The target was 3-deoxy-7-phosphoheptulonate synthase from Pseudoruminococcus massiliensis.

Target sequence: MLNGMILSHNHPSNSPPSPADIYNLRAFNLAEVRAVTKYGVYSVKQPEIWKKEFSSREELNQKFLDLVEPIKAKILIQHKKGKIDIEQANFLAQNMIMRRIARRYGVVIELERW

Starting antibody Fv, with heavy and light chains each numbered sequentially: VH: QVQLVESGGGVVQPGRSLRLSCAASGFTFSDSSMHWVRQAPGKGLEWVALIGYDSDDKYYADSVKGRFTISRDNSKNTVYLQVNTLRAEDTALYYCARLVDPVFPLGDDDSDYWGQGTLVTVSS VL: QSVLTQPPSVSAAPGQMVTISCSGSSSNIGRSKVSWYQHLPGTAPKLLIYDNNKRASGIPDRFSGSKSGTSVTLGITGLQTGDEADYYCGTLDFLTLGWVFGGGTKLTVL

Co-folded model of the target and the binder:
Amino acid sequence: MLNGMILSHNHPSNSPPSPADIYNLRAFNLAEVRAVTKYGVYSVKQPEIWKKEFSSREELNQKFLDLVEPIKAKILIQHKKGKIDIEQANFLAQNMIMRRIARRYGVVIELERW
Amino acid sequence: QVQLVESGGGVVQPGRSLRLSCAASGFTFSDSSMHWVRQAPGKGLEWVALIGYDSDDKYYADSVKGRFTISRDNSKNTVYLQVNTLRAEDTALYYCARLVDPVFPLGDDDSDYWGQGTLVTVSS
Amino acid sequence: QSVLTQPPSVSAAPGQMVTISCSGSSSNIGRSKVSWYQHLPGTAPKLLIYDNNKRASGIPDRFSGSKSGTSVTLGITGLQTGDEADYYCGTLDFLTLGWVFGGGTKLTVL
């Protein structure tokens, strides 16, 4: 059982913690999930209180998918103005979606830079 | 013409709360992202928080995350900063600003606007 | 320790030129548009340069900005005593979605 443990793993894409990481944080009662990237370590820790319930990994994945189109629409506006490029837009989208999901459940995403 | 006017600063004891307000006029507030920036005595500028043109985009400096909350009311052209669990290191002049920000405003922006600041002193 | 690194101070005589550097990382300066600010104590900061190299309205052409990789440089030619101020770089970090300022550079005109 992984109860109270810290799960640390690599994110080769350098993305923030995923819906699966938030699911694992609760499902295995982990103290922390760390995602190691070239920029530093993202961290999500077991909150004192989970603000909302979820029953499955699929539920969290669906929350992610529901946010894709509204977030892309915002980012497309700035991309068309030449303010951001396509690679930056992809990183922004993932971060914006995951931070909204984390906030919904009372989980804080932190980045500790190298 | 353009004005940003901060209010709500004062002298408070550690652990107390304040609500800072920033009233805007002279530009399209509802298309703008808004920022709070502070300067502690003898220190440089420190970014505190931002709120995007829609209220769903809220981001905070690590030093205030979990203690401060940014919000806006577009019907009053006002941005707020709720500053909770204040510490001595939160003593600073707090500016409200519209920065040239590549992501969070809706409208085109090639100008910044800053208020005069409101002073928060955390002292026992 | 500021995320964006600037020299603490620079100085030169009136009429001369200085440059002020600001170094960051791929997630901020490397990918995001950078601004430069002039800050006189007792006043609000003032935008000099936005989008790496565009002068804000009313800023004379002796102020310039440039970007190379993860660093930006503010150039000031024809120095005047009124240019004595603190100068900051600032930008959005696309990984944290937070804003960041450099630690500031005090310009002294001798």

All structures and binding effects here were predicted by computation, and none was measured in an experiment.

## Round 1: light T96W

Light T96W was predicted to be neutral. In CDR-L3, Thr96 had only grazed target Arg99, Leu111 and Arg113. The tryptophan lay against target Arg113, a common partner for an indole ring, but the added contact brought no evident advantage. The starting design remained the running best.

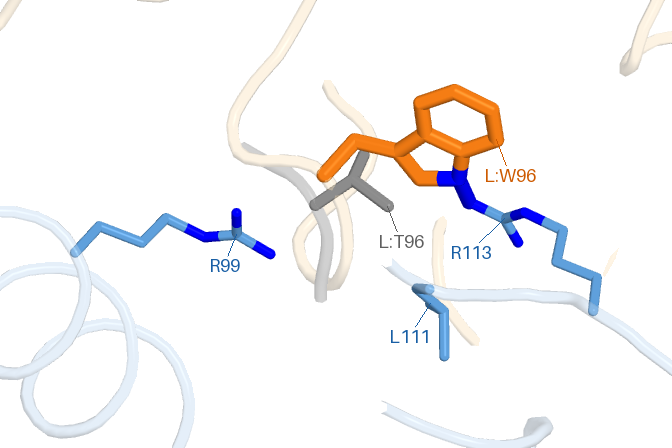
Light T96W beside target Arg99, Leu111 and Arg113, with the old side chain in gray, the new one in orange and target residues in blue. The close-ups each come from a single predicted structure, whose polar contacts are dashed; only those that persist from model to model count as bonds in the text.

## Round 2: heavy L106D/light T96W

Pairing heavy L106D with light T96W was predicted to be strongly deleterious, and no reliable bound structure emerged. Heavy Leu106, in CDR-H3, had made a backbone hydrogen bond to target Lys81. Since the tryptophan alone was neutral, suspicion fell on the aspartate, whose charge may have unsettled the loop.

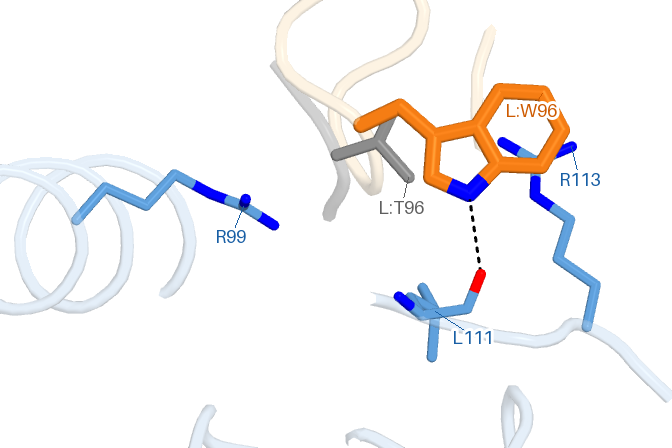
Light T96W with target Arg99, Leu111 and Arg113.

## Round 3: light R31L/T96W

Light R31L/T96W was predicted to be beneficial and became the running best. In CDR-L1, Arg31 had formed salt bridges with target Asp85 and Glu87. Leucine instead nestled against target Tyr39 and Phe91 and made a backbone hydrogen bond to target Gln88. Light Trp96 covered target Leu111 and Arg113, and its CDR-L3 neighbors gained contacts while CDR-H2 lost some.

Round 1 implied that the gain needed the leucine, alone or with the tryptophan. Burying aromatic surface was plausibly worth more than salt bridges that must compete with water.

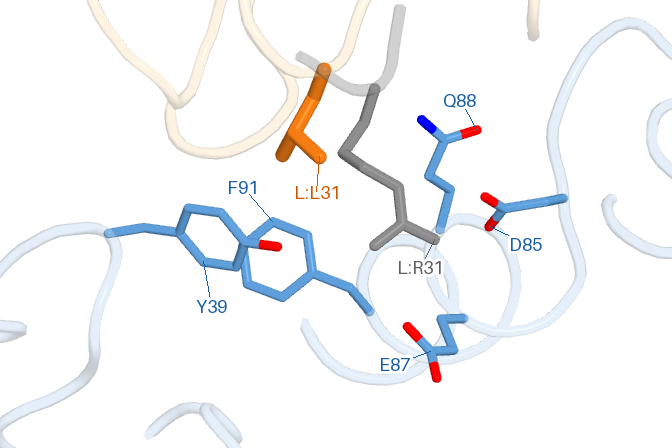
Light R31L among target Tyr39, Asp85, Glu87, Gln88 and Phe91.

## Round 4: heavy S33E/P102F

The prediction for heavy S33E/P102F was strongly deleterious. Ser33 in CDR-H1 had made no lasting target contact, and Pro102 in CDR-H3 had only skimmed target Gln78 and Lys83. The variant could not be placed with confidence. The new charge or the loss of proline's rigidity might have disturbed the loops, but the contacts gave no answer.

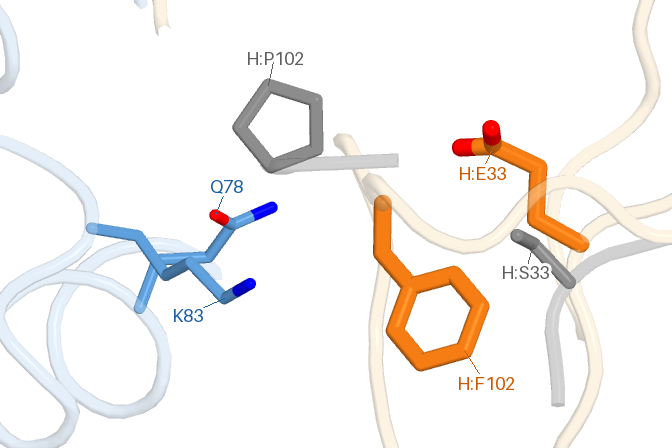
Heavy S33E/P102F with target Gln78 and Lys83.

## Round 5: heavy P102F/light L95Y

Together, heavy P102F and light L95Y were predicted to be deleterious. Heavy Phe102 reached target Lys83 and Ile84. Light Tyr95 kept the leucine's contacts with target Tyr42 and Leu111 and extended to Tyr39 and Phe91, but lost the backbone hydrogen bond to target Asn95. Heavy Leu106 also left target Ile77, and heavy Gly107 lost its bond to target Lys81. The larger rings may have gained surface at the expense of loop fit.

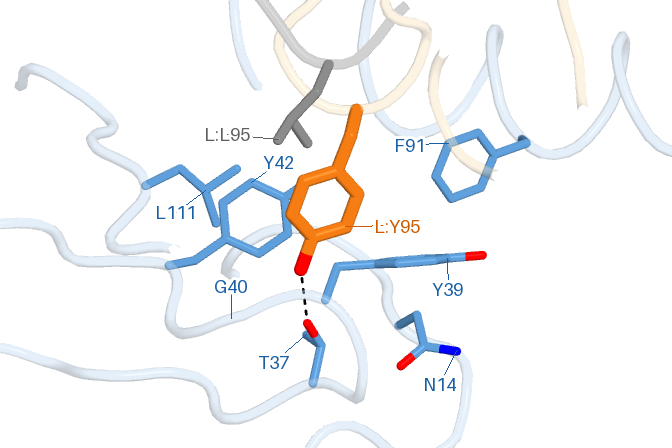
Light L95Y near target Tyr39, Tyr42, Phe91 and Leu111.

## Round 6: light S27D/L97Q

Light S27D/L97Q came out as strongly deleterious in the prediction, with no trustworthy binding geometry. Ser27 in CDR-L1 had hardly reached target Arg113, whereas Leu97 in CDR-L3 had rested against target Asn95, Met96 and Arg99. A polar amide probably suited that helix face less well than leucine, although neither swap was tested alone.

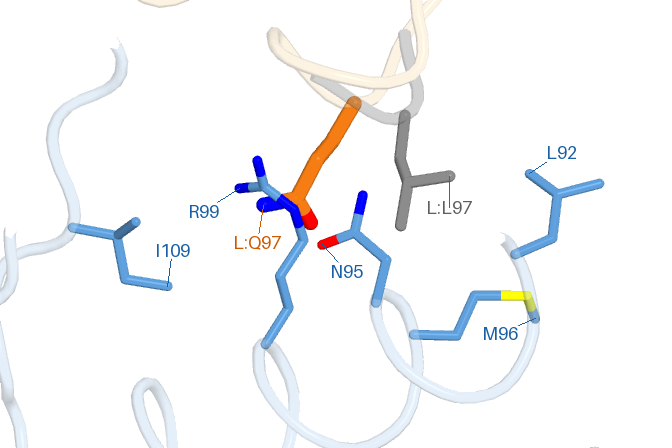
Light L97Q, laid onto the earlier design's pose, near target Leu92, Asn95, Met96 and Arg99.

## Round 7: heavy K58I

Heavy K58I was predicted to be neutral, so the running best stood. Lysine and isoleucine alike merely brushed target Arg103 from CDR-H2. Nearby, heavy Tyr53 met target Lys74, and heavy Asp56 moved its salt bridge from that lysine to target Arg100, apparently without net benefit.

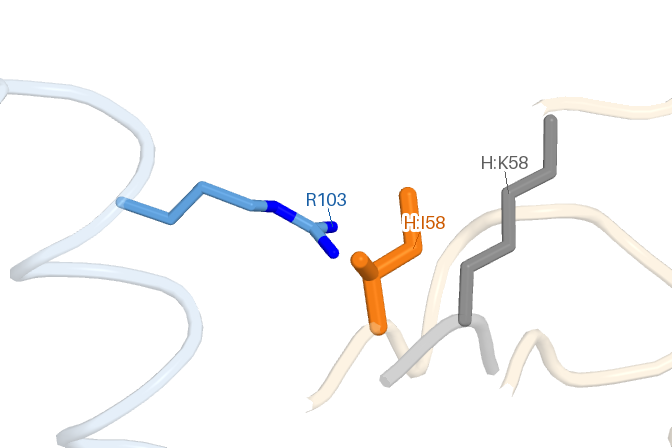
Heavy K58I beside target Arg103.

## Round 8: heavy D57H/light F94I

A strongly deleterious effect was predicted for heavy D57H/light F94I, and the binding mode was left uncertain. Heavy Asp57 in CDR-H2 had bridged target Lys74 and Arg100, which a largely uncharged histidine would struggle to do. Light Phe94 in CDR-L3 had sat among target Ile84, Gln88, Phe91 and Leu92, where a β-branched isoleucine might fit poorly. Either swap, or both, could have been responsible.

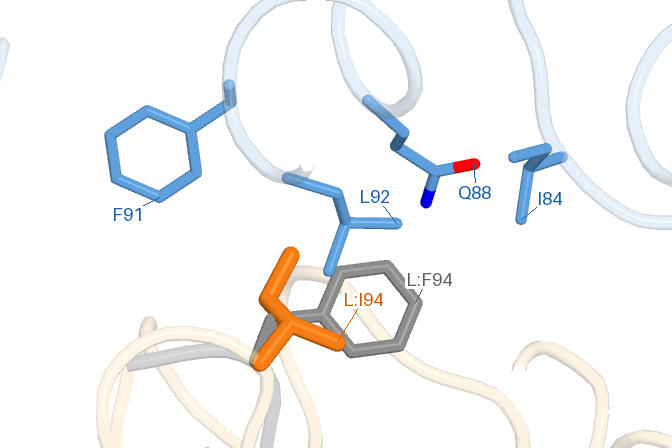
Light F94I among target Ile84, Gln88, Phe91 and Leu92.

## Round 9: heavy K58I/light S26G

Heavy K58I/light S26G was predicted to be beneficial, and both swaps entered the running best. Heavy Ile58 stayed at the fringe of target Arg103. In CDR-L1, Ser26 had pressed against target Tyr39, which glycine scarcely touched. Heavy Tyr53 and Tyr59 gained contact with target Lys74 and Arg99, respectively.

Because K58I alone was neutral, the glycine or the combination seemed to matter. Extra backbone freedom was a possible reason, as the direct contacts did not explain the gain.

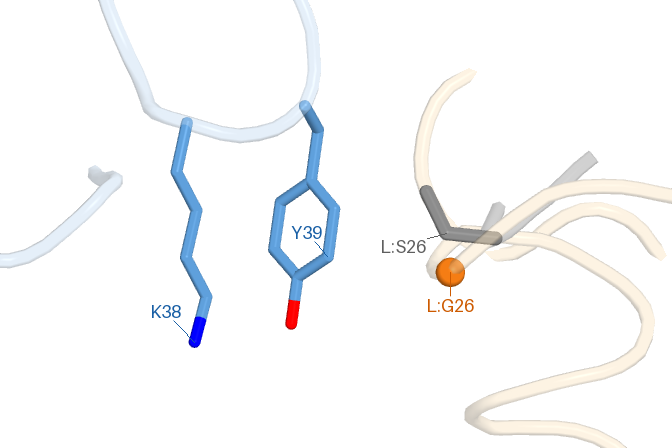
Light S26G next to target Lys38 and Tyr39.

## Round 10: heavy P105V

The predicted effect of heavy P105V was neutral, and the swap was not kept. Valine preserved the proline's backbone hydrogen bond to target Gln78, suggesting that this CDR-H3 contact did not depend on the ring.

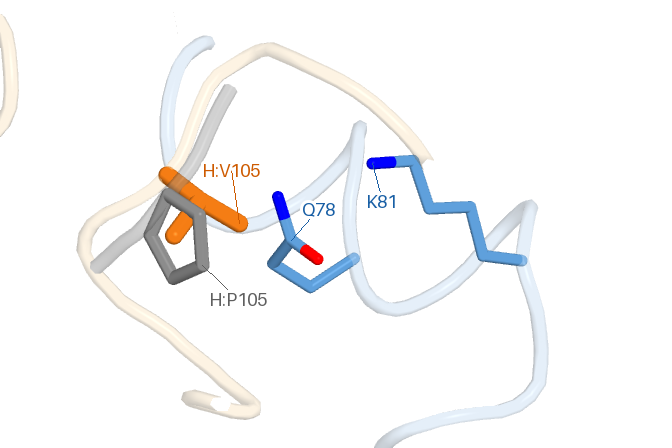
Heavy P105V with target Gln78 and Lys81.

## Round 11: heavy G107F/light L95F

Heavy G107F/light L95F was predicted to be deleterious. In CDR-H3, phenylalanine lost the glycine's backbone hydrogen bond to target Lys81, and heavy Asp108 lost its salt bridge to the same lysine. Light Phe95 spread onto target Gly40 and Phe91 but, like the tyrosine in round 5, gave up the backbone bond to target Asn95. Bulk may again have displaced useful polar contacts, in either loop.

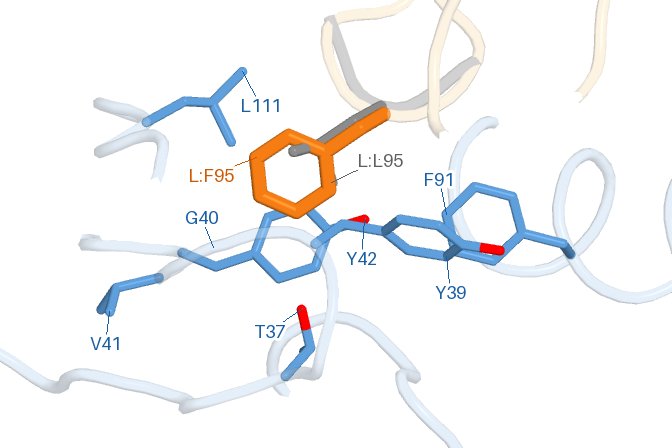
Light L95F near target Tyr39, Gly40, Tyr42, Phe91 and Leu111.

## Round 12: light G26D/K33V

For light G26D/K33V, the prediction was deleterious. Asp26 restored close contact between CDR-L1 and target Tyr39. Light Lys33 had hydrogen-bonded to the backbone of target Gly82 and lain along target Lys83, while the short, nonpolar valine held neither. Light Phe94 and Leu95 also lost their backbone bonds to target Asn95. The cost could have come from losing lysine's reach, glycine's flexibility or both.

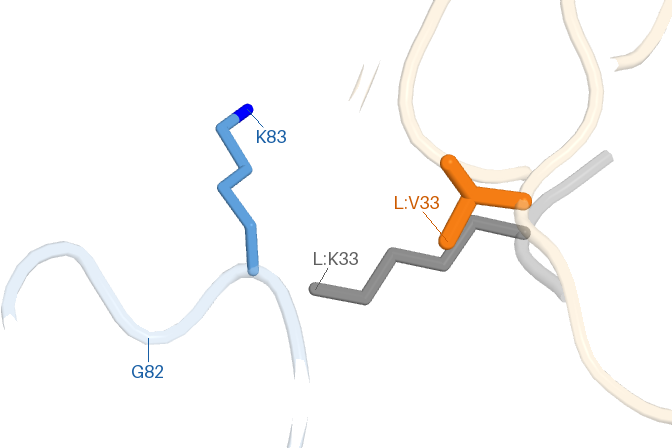
Light K33V beside target Gly82 and Lys83.

## Round 13: light F94M

Light F94M was predicted to be beneficial and joined the running best. Methionine retained contact with target Leu92 and the backbone hydrogen bond to target Asn95, while giving up the ring's contacts with target Ile84, Gln88 and Phe91. Light Leu95 replaced light Leu31 against target Phe91, and the backbone bond to target Gln78 passed from heavy Pro105 to Pro102. A slimmer, flexible hydrophobic side chain may have let the surrounding loops settle better.

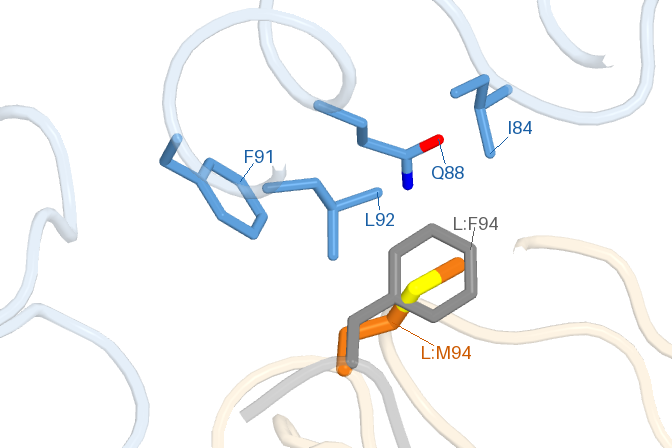
Light F94M among target Ile84, Gln88, Phe91 and Leu92.

## Round 14: light W96F/L97Q

The double swap light W96F/L97Q was predicted to be deleterious. Trp96 had covered target Leu111, and Leu97 had fitted against target Asn95, Met96 and Arg99. Their replacements made only glancing contact with that arginine, and light Leu95 lost its backbone bond to target Asn95. This stretch of CDR-L3 appeared to need hydrophobic coverage, though the swaps' effects could not be separated.

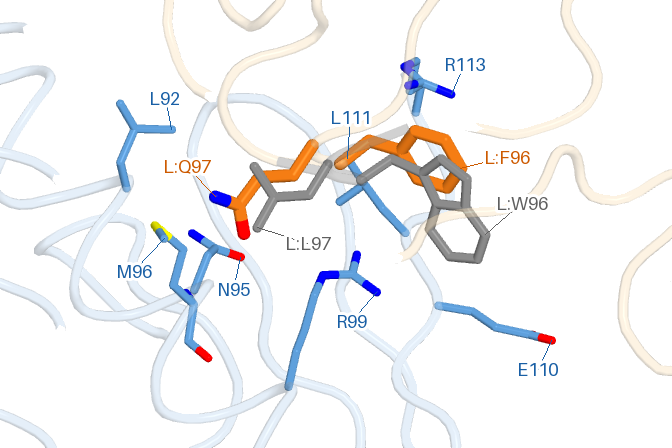
Light W96F/L97Q near target Asn95, Met96, Arg99, Leu111 and Arg113.

## Round 15: heavy D56Q

Heavy D56Q was predicted to be neutral and was left behind. Glutamine lost the aspartate's salt bridge to target Arg100 but still lay against it, kept the backbone hydrogen bond and added another to target Arg103. The charge at this CDR-H2 position therefore seemed dispensable.

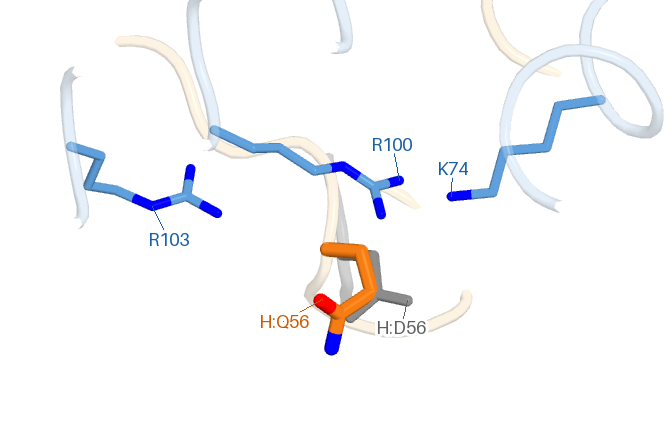
Heavy D56Q with target Lys74, Arg100 and Arg103.

## Round 16: heavy F104I/D110N

Heavy F104I/D110N was predicted to be strongly deleterious. In CDR-H3, Ile104 stayed as marginal to target Gln78 and Met96 as the phenylalanine had been. Heavy Asp110 had formed a salt bridge with target Lys83, whereas asparagine found no stable partner. The lost charge pair offered the simplest explanation, but the phenylalanine might also have supported the loop's shape.

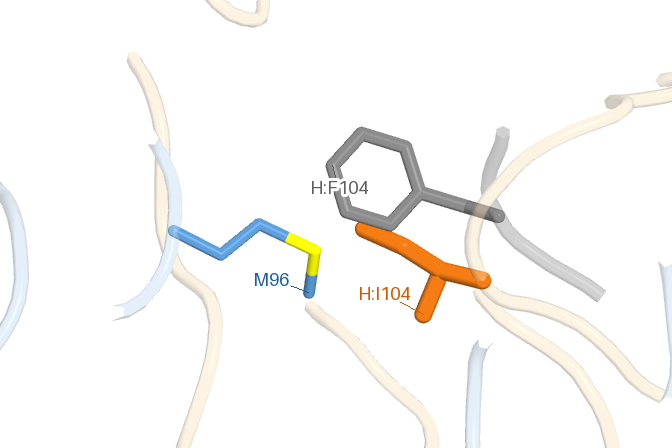
Heavy F104I beside target Met96.

## The resulting design

The overall best was the round 13 design, carrying heavy K58I and light S26G/R31L/F94M/T96W. Together these swaps were predicted to be strongly beneficial relative to the start, with moderate confidence in the modelled interface.

Final sequence: VH: QVQLVESGGGVVQPGRSLRLSCAASGFTFSDSSMHWVRQAPGKGLEWVALIGYDSDDIYYADSVKGRFTISRDNSKNTVYLQVNTLRAEDTALYYCARLVDPVFPLGDDDSDYWGQGTLVTVSS VL: QSVLTQPPSVSAAPGQMVTISCSGSGSNIGLSKVSWYQHLPGTAPKLLIYDNNKRASGIPDRFSGSKSGTSVTLGITGLQTGDEADYYCGTLDMLWLGWVFGGGTKLTVL

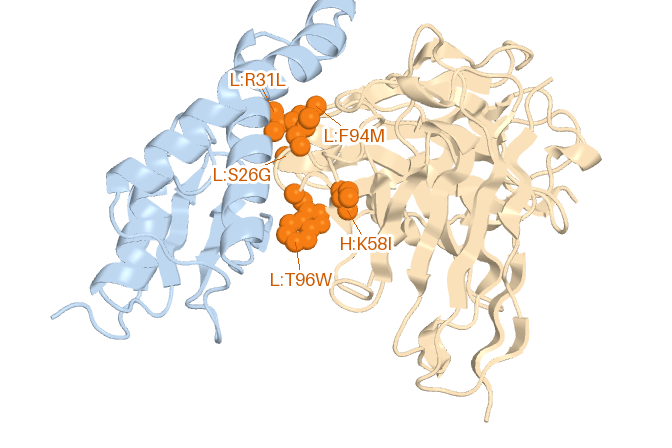
The whole final complex, with the target in pale blue, the binder in pale orange and side chains that differ from the start as orange spheres.

## What the predictions favored

The predictions favored a hydrophobic light-chain surface: Leu31 against target Tyr39, flexible Met94 against target Leu92, Leu95 among target Tyr42, Phe91 and Leu111, Trp96 over target Leu111, and Leu97 along target Met96. Backbone hydrogen bonds to target Asn95 and Arg99 accompanied this packing, and glycine appeared to suit light position 26.

Around that surface, acidic side chains met basic ones. Heavy Asp54 and Asp57 paired with target Lys74, heavy Asp57 also with target Arg100, heavy Asp110 and light Asp51 with target Lys83, and light Asp93 with target Arg113. The long light Lys33 flanked target Lys83, and CDR-H3 made backbone bonds to target Gln78 and Lys81. Heavy positions 56, 58 and 105 tolerated the swaps tried.

Every deleterious variant carried paired swaps, so individual warnings remained tentative. The predictions argued against aromatic rings at light 95, glutamine at light 97, shortening light Lys33, neutralizing heavy Asp57 or Asp110, and adding bulk at heavy 102 or 107 or negative charge at heavy 106.